# Substitutions in a minibinder against a thioredoxin-like ferredoxin

The target was the thioredoxin-like [2Fe-2S] ferredoxin from Eubacterium, or possibly one domain of it: MDHLQIEVCVCSACILKGAMDIIDSIESLGEVQDITGLQCSIEIKPVSCLGLPGHGKNSPIVRIGDNIIECATMETVMAHIMALA

The starting design was a 92-residue minibinder: GRLRPLFRFLRRMFRRANARRNPETFRRFWLGIVEIVLRAIERELESADPESRRLLRALRPLLQFFRRALRSGNRDDPEFYRERILEALDRA

Modelled complex:
Amino acid sequence: MDHLQIEVCVCSACILKGAMDIIDSIESLGEVQDITGLQCSIEIKPVSCLGLPGHGKNSPIVRIGDNIIECATMETVMAHIMALA
Amino acid sequence: GRLRPLFRFLRRMFRRANARRNPETFRRFWLGIVEIVLRAIERELESADPESRRLLRALRPLLQFFRRALRSGNRDDPEFYRERILEALDRA
């Protein structure tokens, strides 16, 4: 059973550029896992910006497994999730 | 009802996606969404309340045509089907 950890940066710059909307979108996917039959376990971890440069310019920053997504959107994050699920 | 989270999820996805700026991201995103939603319809259609069932019946062929347009890479515009799906969701 696949487990997918999604780390979403919640620093001020990332929040201003939509990090919370990304979190809400992933949560809505989690709410429908039973209905859709998705086998992948999804875990969302809000994180501080430790060790990652470029906040502001590259915000919002999201990490999915080993992949870092800069200038993330709901669409890019979901596309990565769907590719791995 | 029980399917309210599914319809909320679909509305969120269909309202916010940027169809034209990221062609590869667009295709990957929507194929993923369409596949999980068609599975959900298959699982839930018989047990859904009448109002939800009516919406699912309206959505299924639109999603099937949308999937075909996304897969074809041809002149059919998937955006036409995305708009029709959103209209159906907003009516409900």
């Amino acid at each position: 059973m696949d487990h997918l950890q999604i780390e979403v940066c919640v620093c001020s710059a990332c929040i201003l550029k939509g990090a919370m909307d990304i979190i809400d979108s992933i949560e809505s996917l989690g709410e429908v896992q039973d209905i859709t039959g998705l086998q992948c376990s999804i875990e969302i971890k809000p994180v501080s910006c430790l060790g990652l440069p470029g906040h502001g310019k590259n915000s919002p920053i999201v990490r999915i497994g080993d992949n870092i997504i800069e200038c993330a959107t709901m669409e890019t994050v979901m596309a990565h999730i769907m590719a791995l699920a | 009802g029980r399917l309210r989270p599914l319809f909320r999820f679909l509305r969120r996805m269909f309202r916010r996606a940027n169809a034209r700026r990221n062609p590869e991201t667009f295709r990957r995103f929507w194929l993923g969404i369409v596949e999980i939603v068609l599975r959900a319809i298959e699982r839930e259609l018989e047990s859904a309340d009448p109002e939800s069932r009516r919406l699912l019946r309206a959505l299924r062929p639109l999603l099937q045509f949308f999937r075909r347009a996304l897969r074809s890479g041809n002149r059919d515009d998937p955006e036409f089907y995305r708009e029709r799906i959103l209209e159906a969701l907003d009516r409900a």

The site comprised two largely helical stretches of the target, D21 to L38 and T73 to M82, where nonpolar residues mingled with acids, serines and threonines. All structures and binding changes described here were computed from predicted interfaces, and none was measured. A script made each candidate from the parent, the best design up to that point. The starting design had no reliably predicted pose.

## R2L

R2, near the start of the binder's first helix, became leucine; without a dependable pose, the arginine had no assignable contacts. Computed binding went down. The pose remained uncertain, leaving the decline unexplained and the parent unchanged.

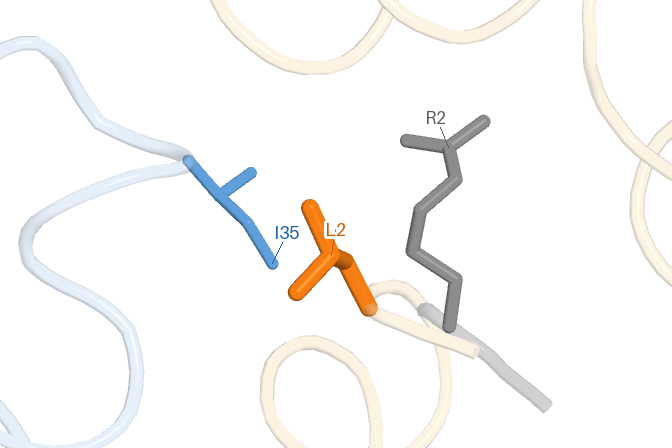
R2L near target I35, with the old binder laid onto the new pose, the old side chain gray, the new one orange and target residues blue. Throughout, dashed lines are the polar contacts of just the one model drawn; the text counts only contacts that most of the models share.

## P5H

Histidine replaced binder P5, a first-helix residue with no known partner. The candidate ranked lower and was dropped. Removing proline often helps a helix, but here it did not bring a settled pose.

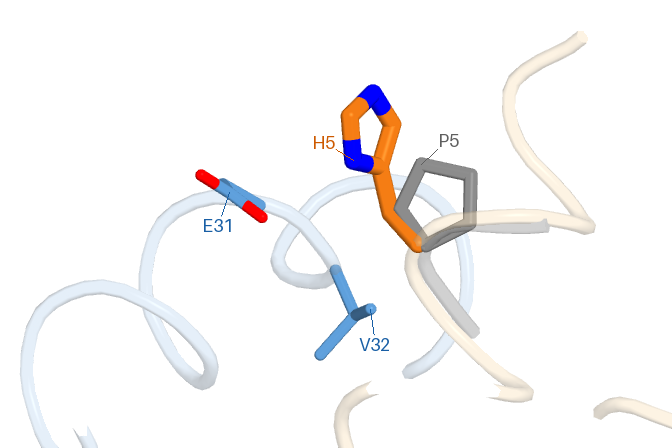
P5H beside target E31 and V32.

## L3I + T25S + I36M + A40L

These substitutions altered binder L3 in the first helix and T25, I36 and A40 in the second, none with established contacts. Together they were predicted to be deleterious. The complex stayed ill defined, and no single change could be blamed.

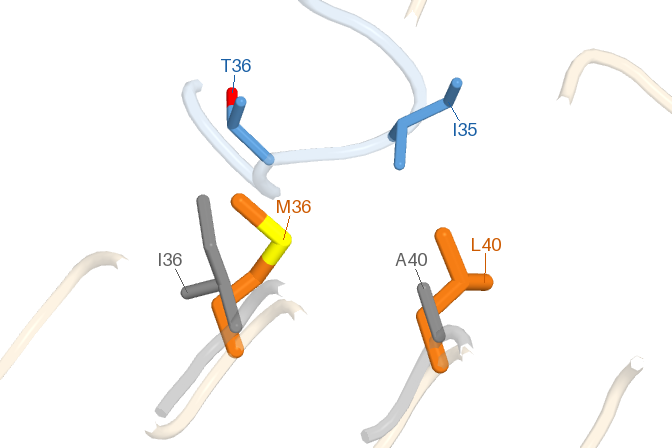
I36M and A40L near target I35 and T36, with the old binder laid onto the new pose.

## L6A

Binder L6, in the first helix and not yet placed against the target, was shortened to alanine. This was predicted to bind worse. Lost nonpolar surface might have mattered, though there was no trustworthy pose to show it.

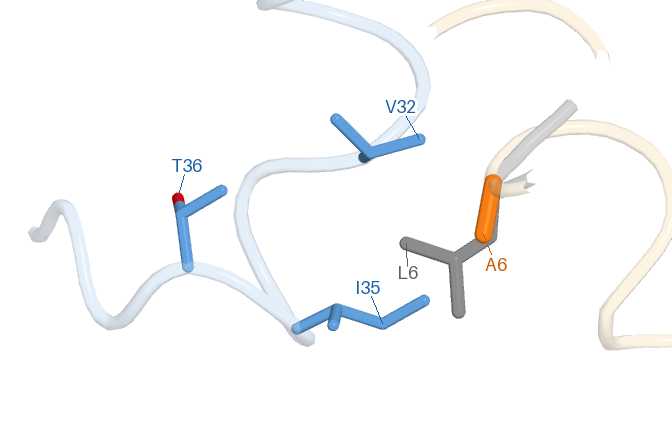
L6A with target V32, I35 and T36.

## F29Y

A hydroxyl was added to binder F29, a second-helix residue whose partners were unresolved. Computed binding fell, and the pose remained doubtful. A hydroxyl is costly to bury without a hydrogen bond, but that explanation could not be checked.

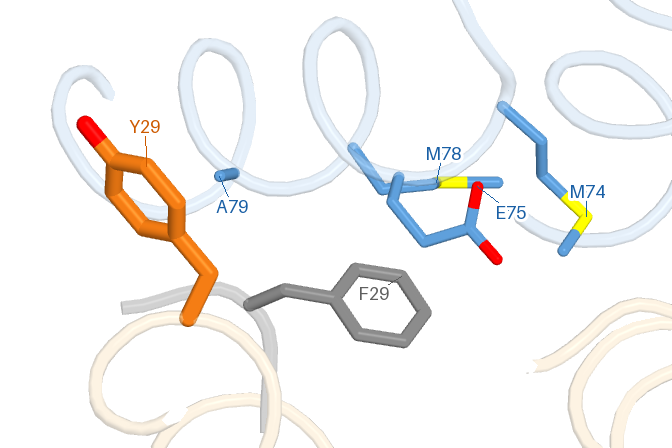
F29Y with target M74, E75, M78 and A79.

## F9Y + R16Y + I36W + E44K

Tyrosines replaced F9 and R16 in the binder's first helix, while the second received a tryptophan at 36 and a charge reversal at 44. None of the old residues had a defined contact. The candidate ranked below the parent, with no reliable interface to explain why.

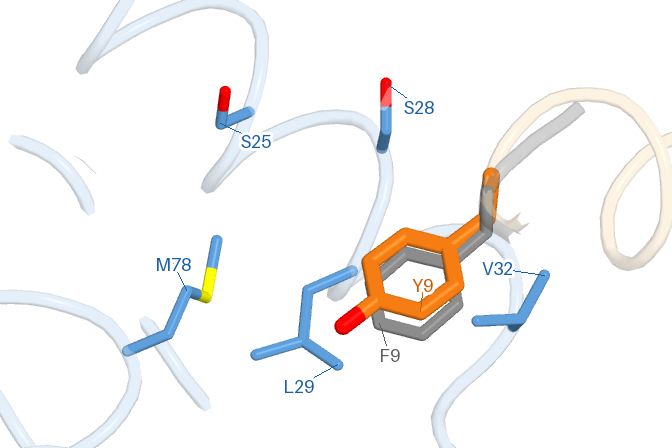
F9Y near target S28, L29, V32 and M78.

## L3A + F9L + R43M + E44R

Binder L3 and F9 became smaller, and R43 and E44 in the second helix changed charge; all had lacked assignable partners. The set was predicted to be deleterious. Its placement on the target was again uncertain, and so was the cause.

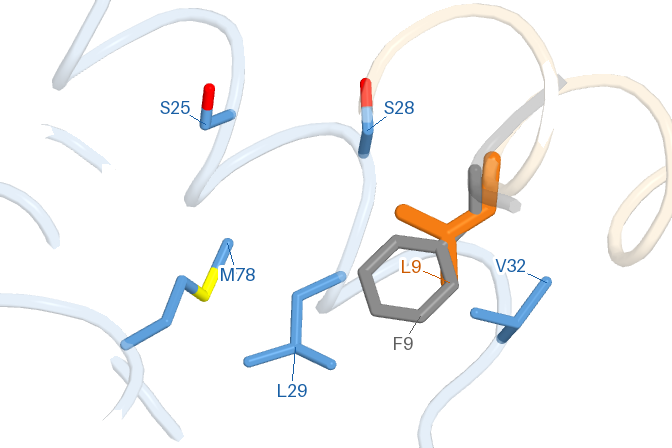
F9L near target S28, L29, V32 and M78.

## R28I

Isoleucine replaced R28, which had no established contact from the binder's second helix. The substitution was predicted to be neutral. I28 lay against target A79, a reasonable nonpolar pairing that apparently added little, and the starting design remained the parent.

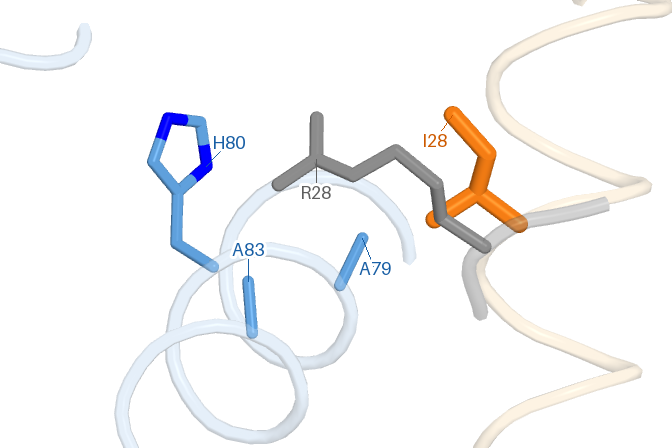
R28I with target A79, H80 and A83.

## R8N + F9H + N18H + T25E

This candidate changed binder R8 and F9 in the first helix, N18 in the following loop and T25 in the second helix, all without known contacts. It was predicted to bind worse. No convincing pose emerged from which to infer a reason.

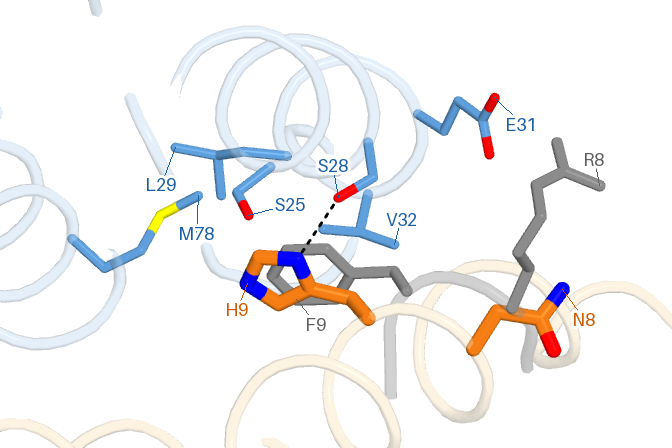
F9H and R8N near target S28, L29, E31 and V32.

## I36L

Binder I36, still without a defined partner in the second helix, became its isomer leucine. Computed binding went up, and this candidate became the parent. The binder now had a credible pose, with L36 resting against target T36. Leucine branches farther from the backbone and suits helices better than isoleucine, so either fit or helix stability may have improved.

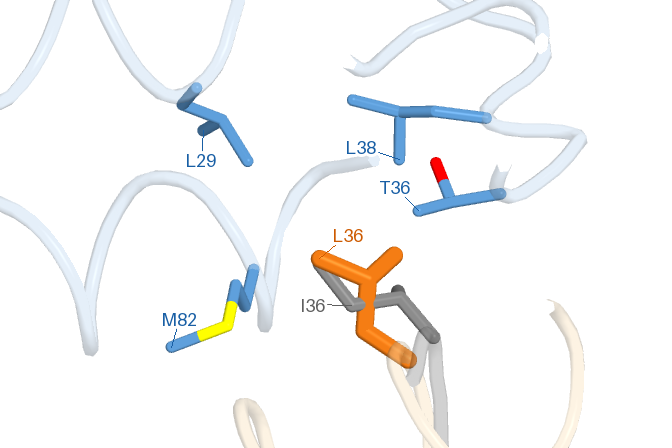
I36L among target L29, T36, L38 and M82.

## R2M + R16K + T25V + L36E

In the new parent, binder R2 grazed target I35, and R16 formed a salt bridge with target D21 while lying against M74. Binder T25 met target E75 and T76, and L36 met target T36. With all four replaced, computed binding dropped steeply, and the pose became unreliable again. Putting a charge in place of the nonpolar L36 was a plausible cause, although it was not tested alone.

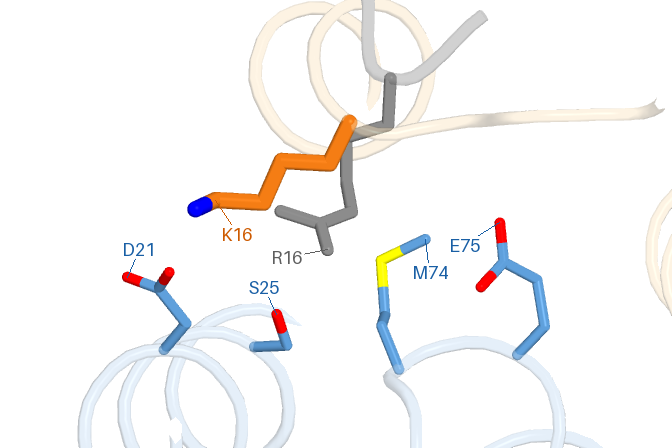
R16K with target D21, S25, M74 and E75.

## P5R + T25A + F26Y + R75I

Binder P5 only brushed target E31 and V32. In the second helix, T25 lay against target E75 and T76, and F26 against E75. The binder's R75, in a loop, had no persistent contact. The combination was predicted to bind far better and became the parent.

R5 formed a salt bridge with target D34 and a hydrogen bond to the backbone of E31. Binder A25 and Y26 kept their predecessors' partners, and I75 stayed out of steady contact. Elsewhere, binder R2 settled against target I35, R12 hydrogen-bonded to S28, and R21 reached T73. Binder F9 lost target M78, A40 lost T36, and R43 lost its hydrogen bond to the D34 backbone.

Arginine's reach and charge suited this acidic patch, which might explain why histidine had not helped at position 5, albeit in a different parent. The gain could nevertheless be credited only to the whole set.

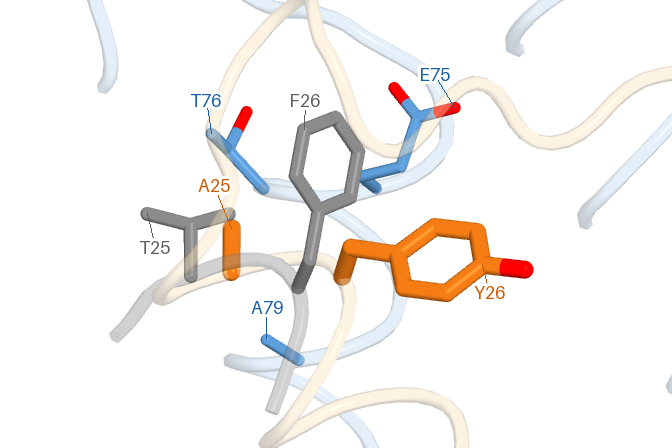
T25A and F26Y with target E75, T76 and A79.

## L3H + L6F + A17I + L36Y

Binder L3 had no lasting contact, L6 touched target I35, the loop residue A17 touched M74, and L36 lay against L38 and M82. The candidate carrying these substitutions ranked lower and was set aside.

H3 remained uninvolved, I17 kept target M74, and F6 added target T36 to I35. Y36 spread across target L29, T36, M82 and A85 and hydrogen-bonded to T36. However, binder R12 lost its hydrogen bond to target S28, N22 lost T76, and A25 lost E75. The larger side chains may have shifted the binder, trading existing contacts for less useful ones.

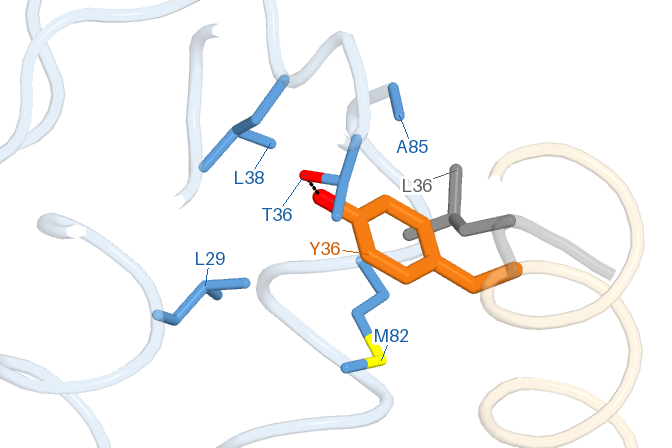
L36Y among target L29, T36, L38, M82 and A85, with the old binder laid onto the new pose.

## F65R

Arginine replaced F65, a residue of the binder's third helix with no steady target contact. The substitution was predicted to be beneficial and was carried forward. R65 made no steady contact either, and binder L36 lost touch with target L38, so the contacts did not explain the gain. An indirect effect through the binder's fold or charge was possible.

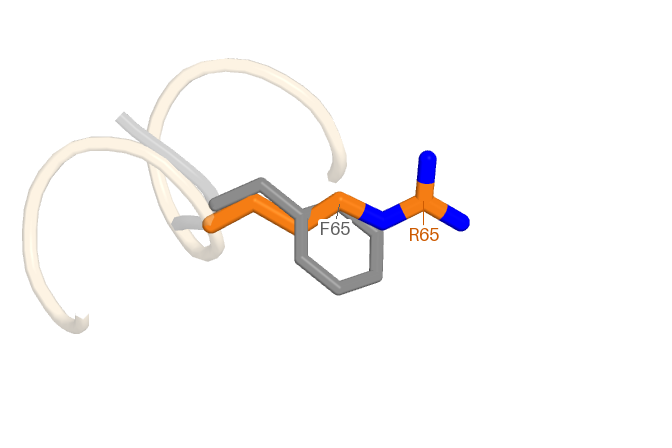
F65R, with no target residue close enough to be drawn.

## R2Q + F9Y + R21Q + R43P

Binder R2 touched target I35, and F9 nestled against S28, L29 and V32. Binder R21 met target T73 and formed a salt bridge with E75, while R43 hydrogen-bonded to the backbone of target I35 and T36. After substitution, the candidate ranked far lower and no longer had a dependable pose. It had shed positive charge opposite an acidic site, made a packing residue more polar and put proline into a helix; any of these could have contributed.

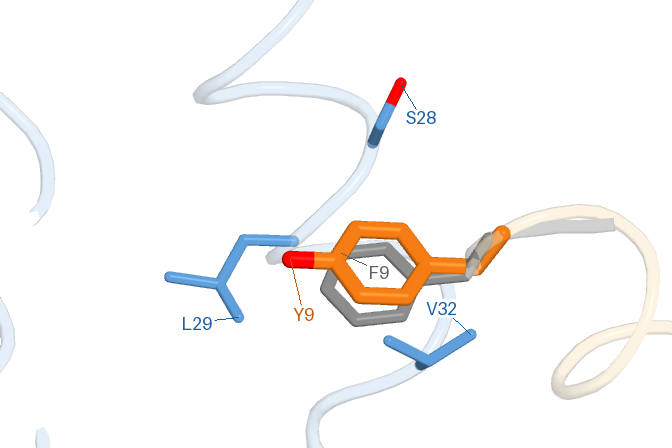
F9Y with target S28, L29 and V32.

## I33Y

Binder I33, which lay against target M82 from the second helix, became tyrosine. Computed binding went down. Y33 touched target L29, M78 and M82 and hydrogen-bonded to the M78 backbone, while binder F9 and M13 also reached M78. But binder A17 moved from target M74 to E75, N22 lost T76, and A25 lost E75. The ring probably wedged against the target and disturbed the fit around the binder's loop, so isoleucine was retained.

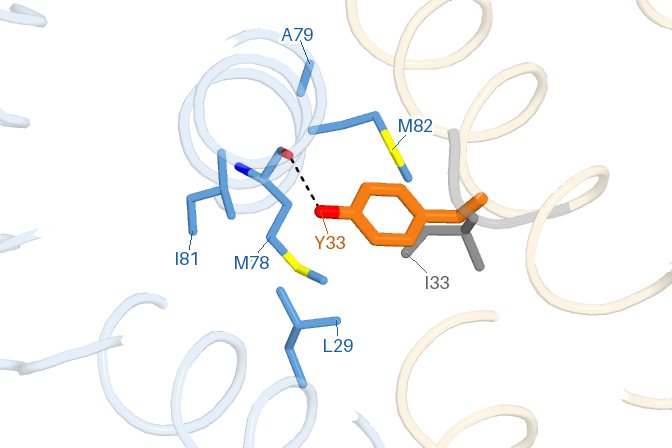
I33Y with target L29, M78, A79 and M82.

## R16Q

Glutamine replaced binder R16, which by now touched target M74 but lacked its earlier salt bridge to D21. Computed binding was essentially unchanged. Q16 kept the M74 contact, suggesting that it depended on the side chain's aliphatic portion more than its charge. The parent stood.

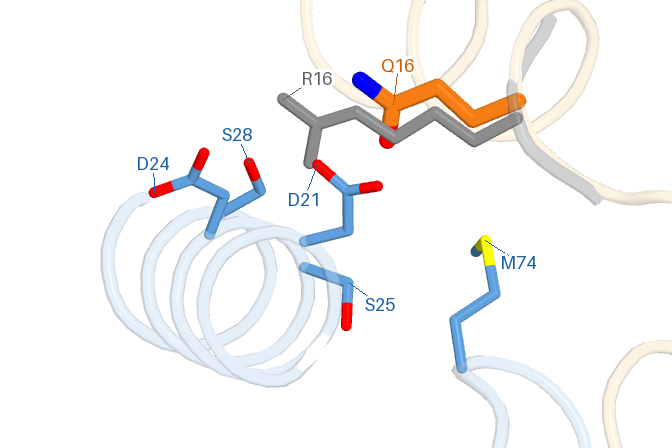
R16Q near target D21, D24, S25 and M74.

## M13H + R16Q + N22T + A25L

Binder M13 lay against target S25 and M74, R16 against M74, N22 against T76, and A25 against E75 and T76. This combination was predicted to bind far worse.

H13 added target M78 and a hydrogen bond to S28, Q16 and L25 kept the old partners, and T22 made no lasting contact. Binder R2 gained a salt bridge to target D34, but R12 lost its hydrogen bond to S28, A17 lost M74, and Y26 lost E75. Since R16Q alone had been neutral, the other substitutions were the likelier cause, perhaps through a polar ring among the target's methionines or crowding at position 25.

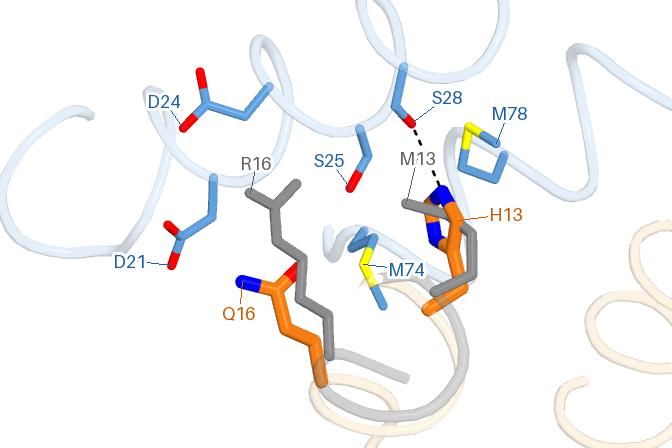
M13H and R16Q near target S25, S28, M74 and M78.

## The resulting design

The best design was the F65R candidate, carrying P5R + T25A + F26Y + I36L + F65R + R75I: GRLRRLFRFLRRMFRRANARRNPEAYRRFWLGIVELVLRAIERELESADPESRRLLRALRPLLQRFRRALRSGNIDDPEFYRERILEALDRA

It ranked far higher than the starting design, and its interface was predicted with confidence.

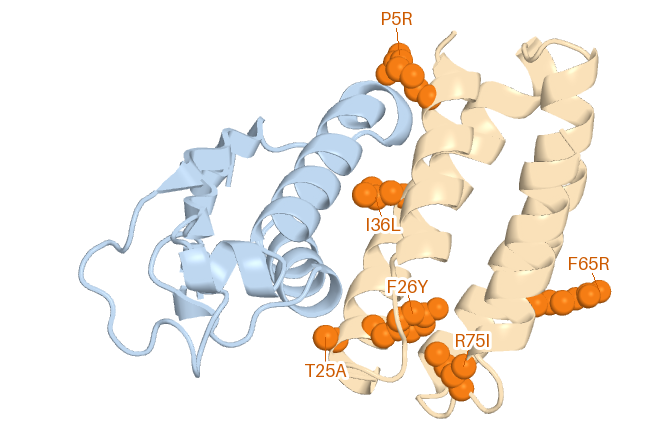
The whole final complex, with the target pale blue, the binder pale orange and the side chains that differ from the start as orange spheres.

## What this target wanted from a binder

The predictions favored a nonpolar face built from the binder's first two helices. L6 and A40 met target I35, F9 covered L29 and V32, M13 and F29 met M74, and F29 also reached M78 and A79. Binder I33 and L36 lay against target M82, with L36 also touching T36. Medium-sized aliphatic residues were favored there: leucine outranked isoleucine at 36, and isoleucine outranked tyrosine at 33.

Around this face, the favored design presented arginines to acids and backbone carbonyls. Binder R5 paired with target D34, R12 with E31 and S28, R21 with E75, and R43 with the backbone of I35 and T36. Binder N18, N22, the small A25 and Y26 fitted around target E75 and T76. Most of these roles were inferred from the structure without individual tests. Binder position 16 tolerated glutamine, and arginine was preferred to phenylalanine at 65, away from the interface.

The predictions argued against extra bulk at binder position 33 and, less directly, against bulk at 25 or 36, charge at 36, replacing F9, or stripping away the interface arginines. Added contacts were no guarantee of better computed binding, particularly when they came at the expense of the fit around target S28, M74, E75 and T76.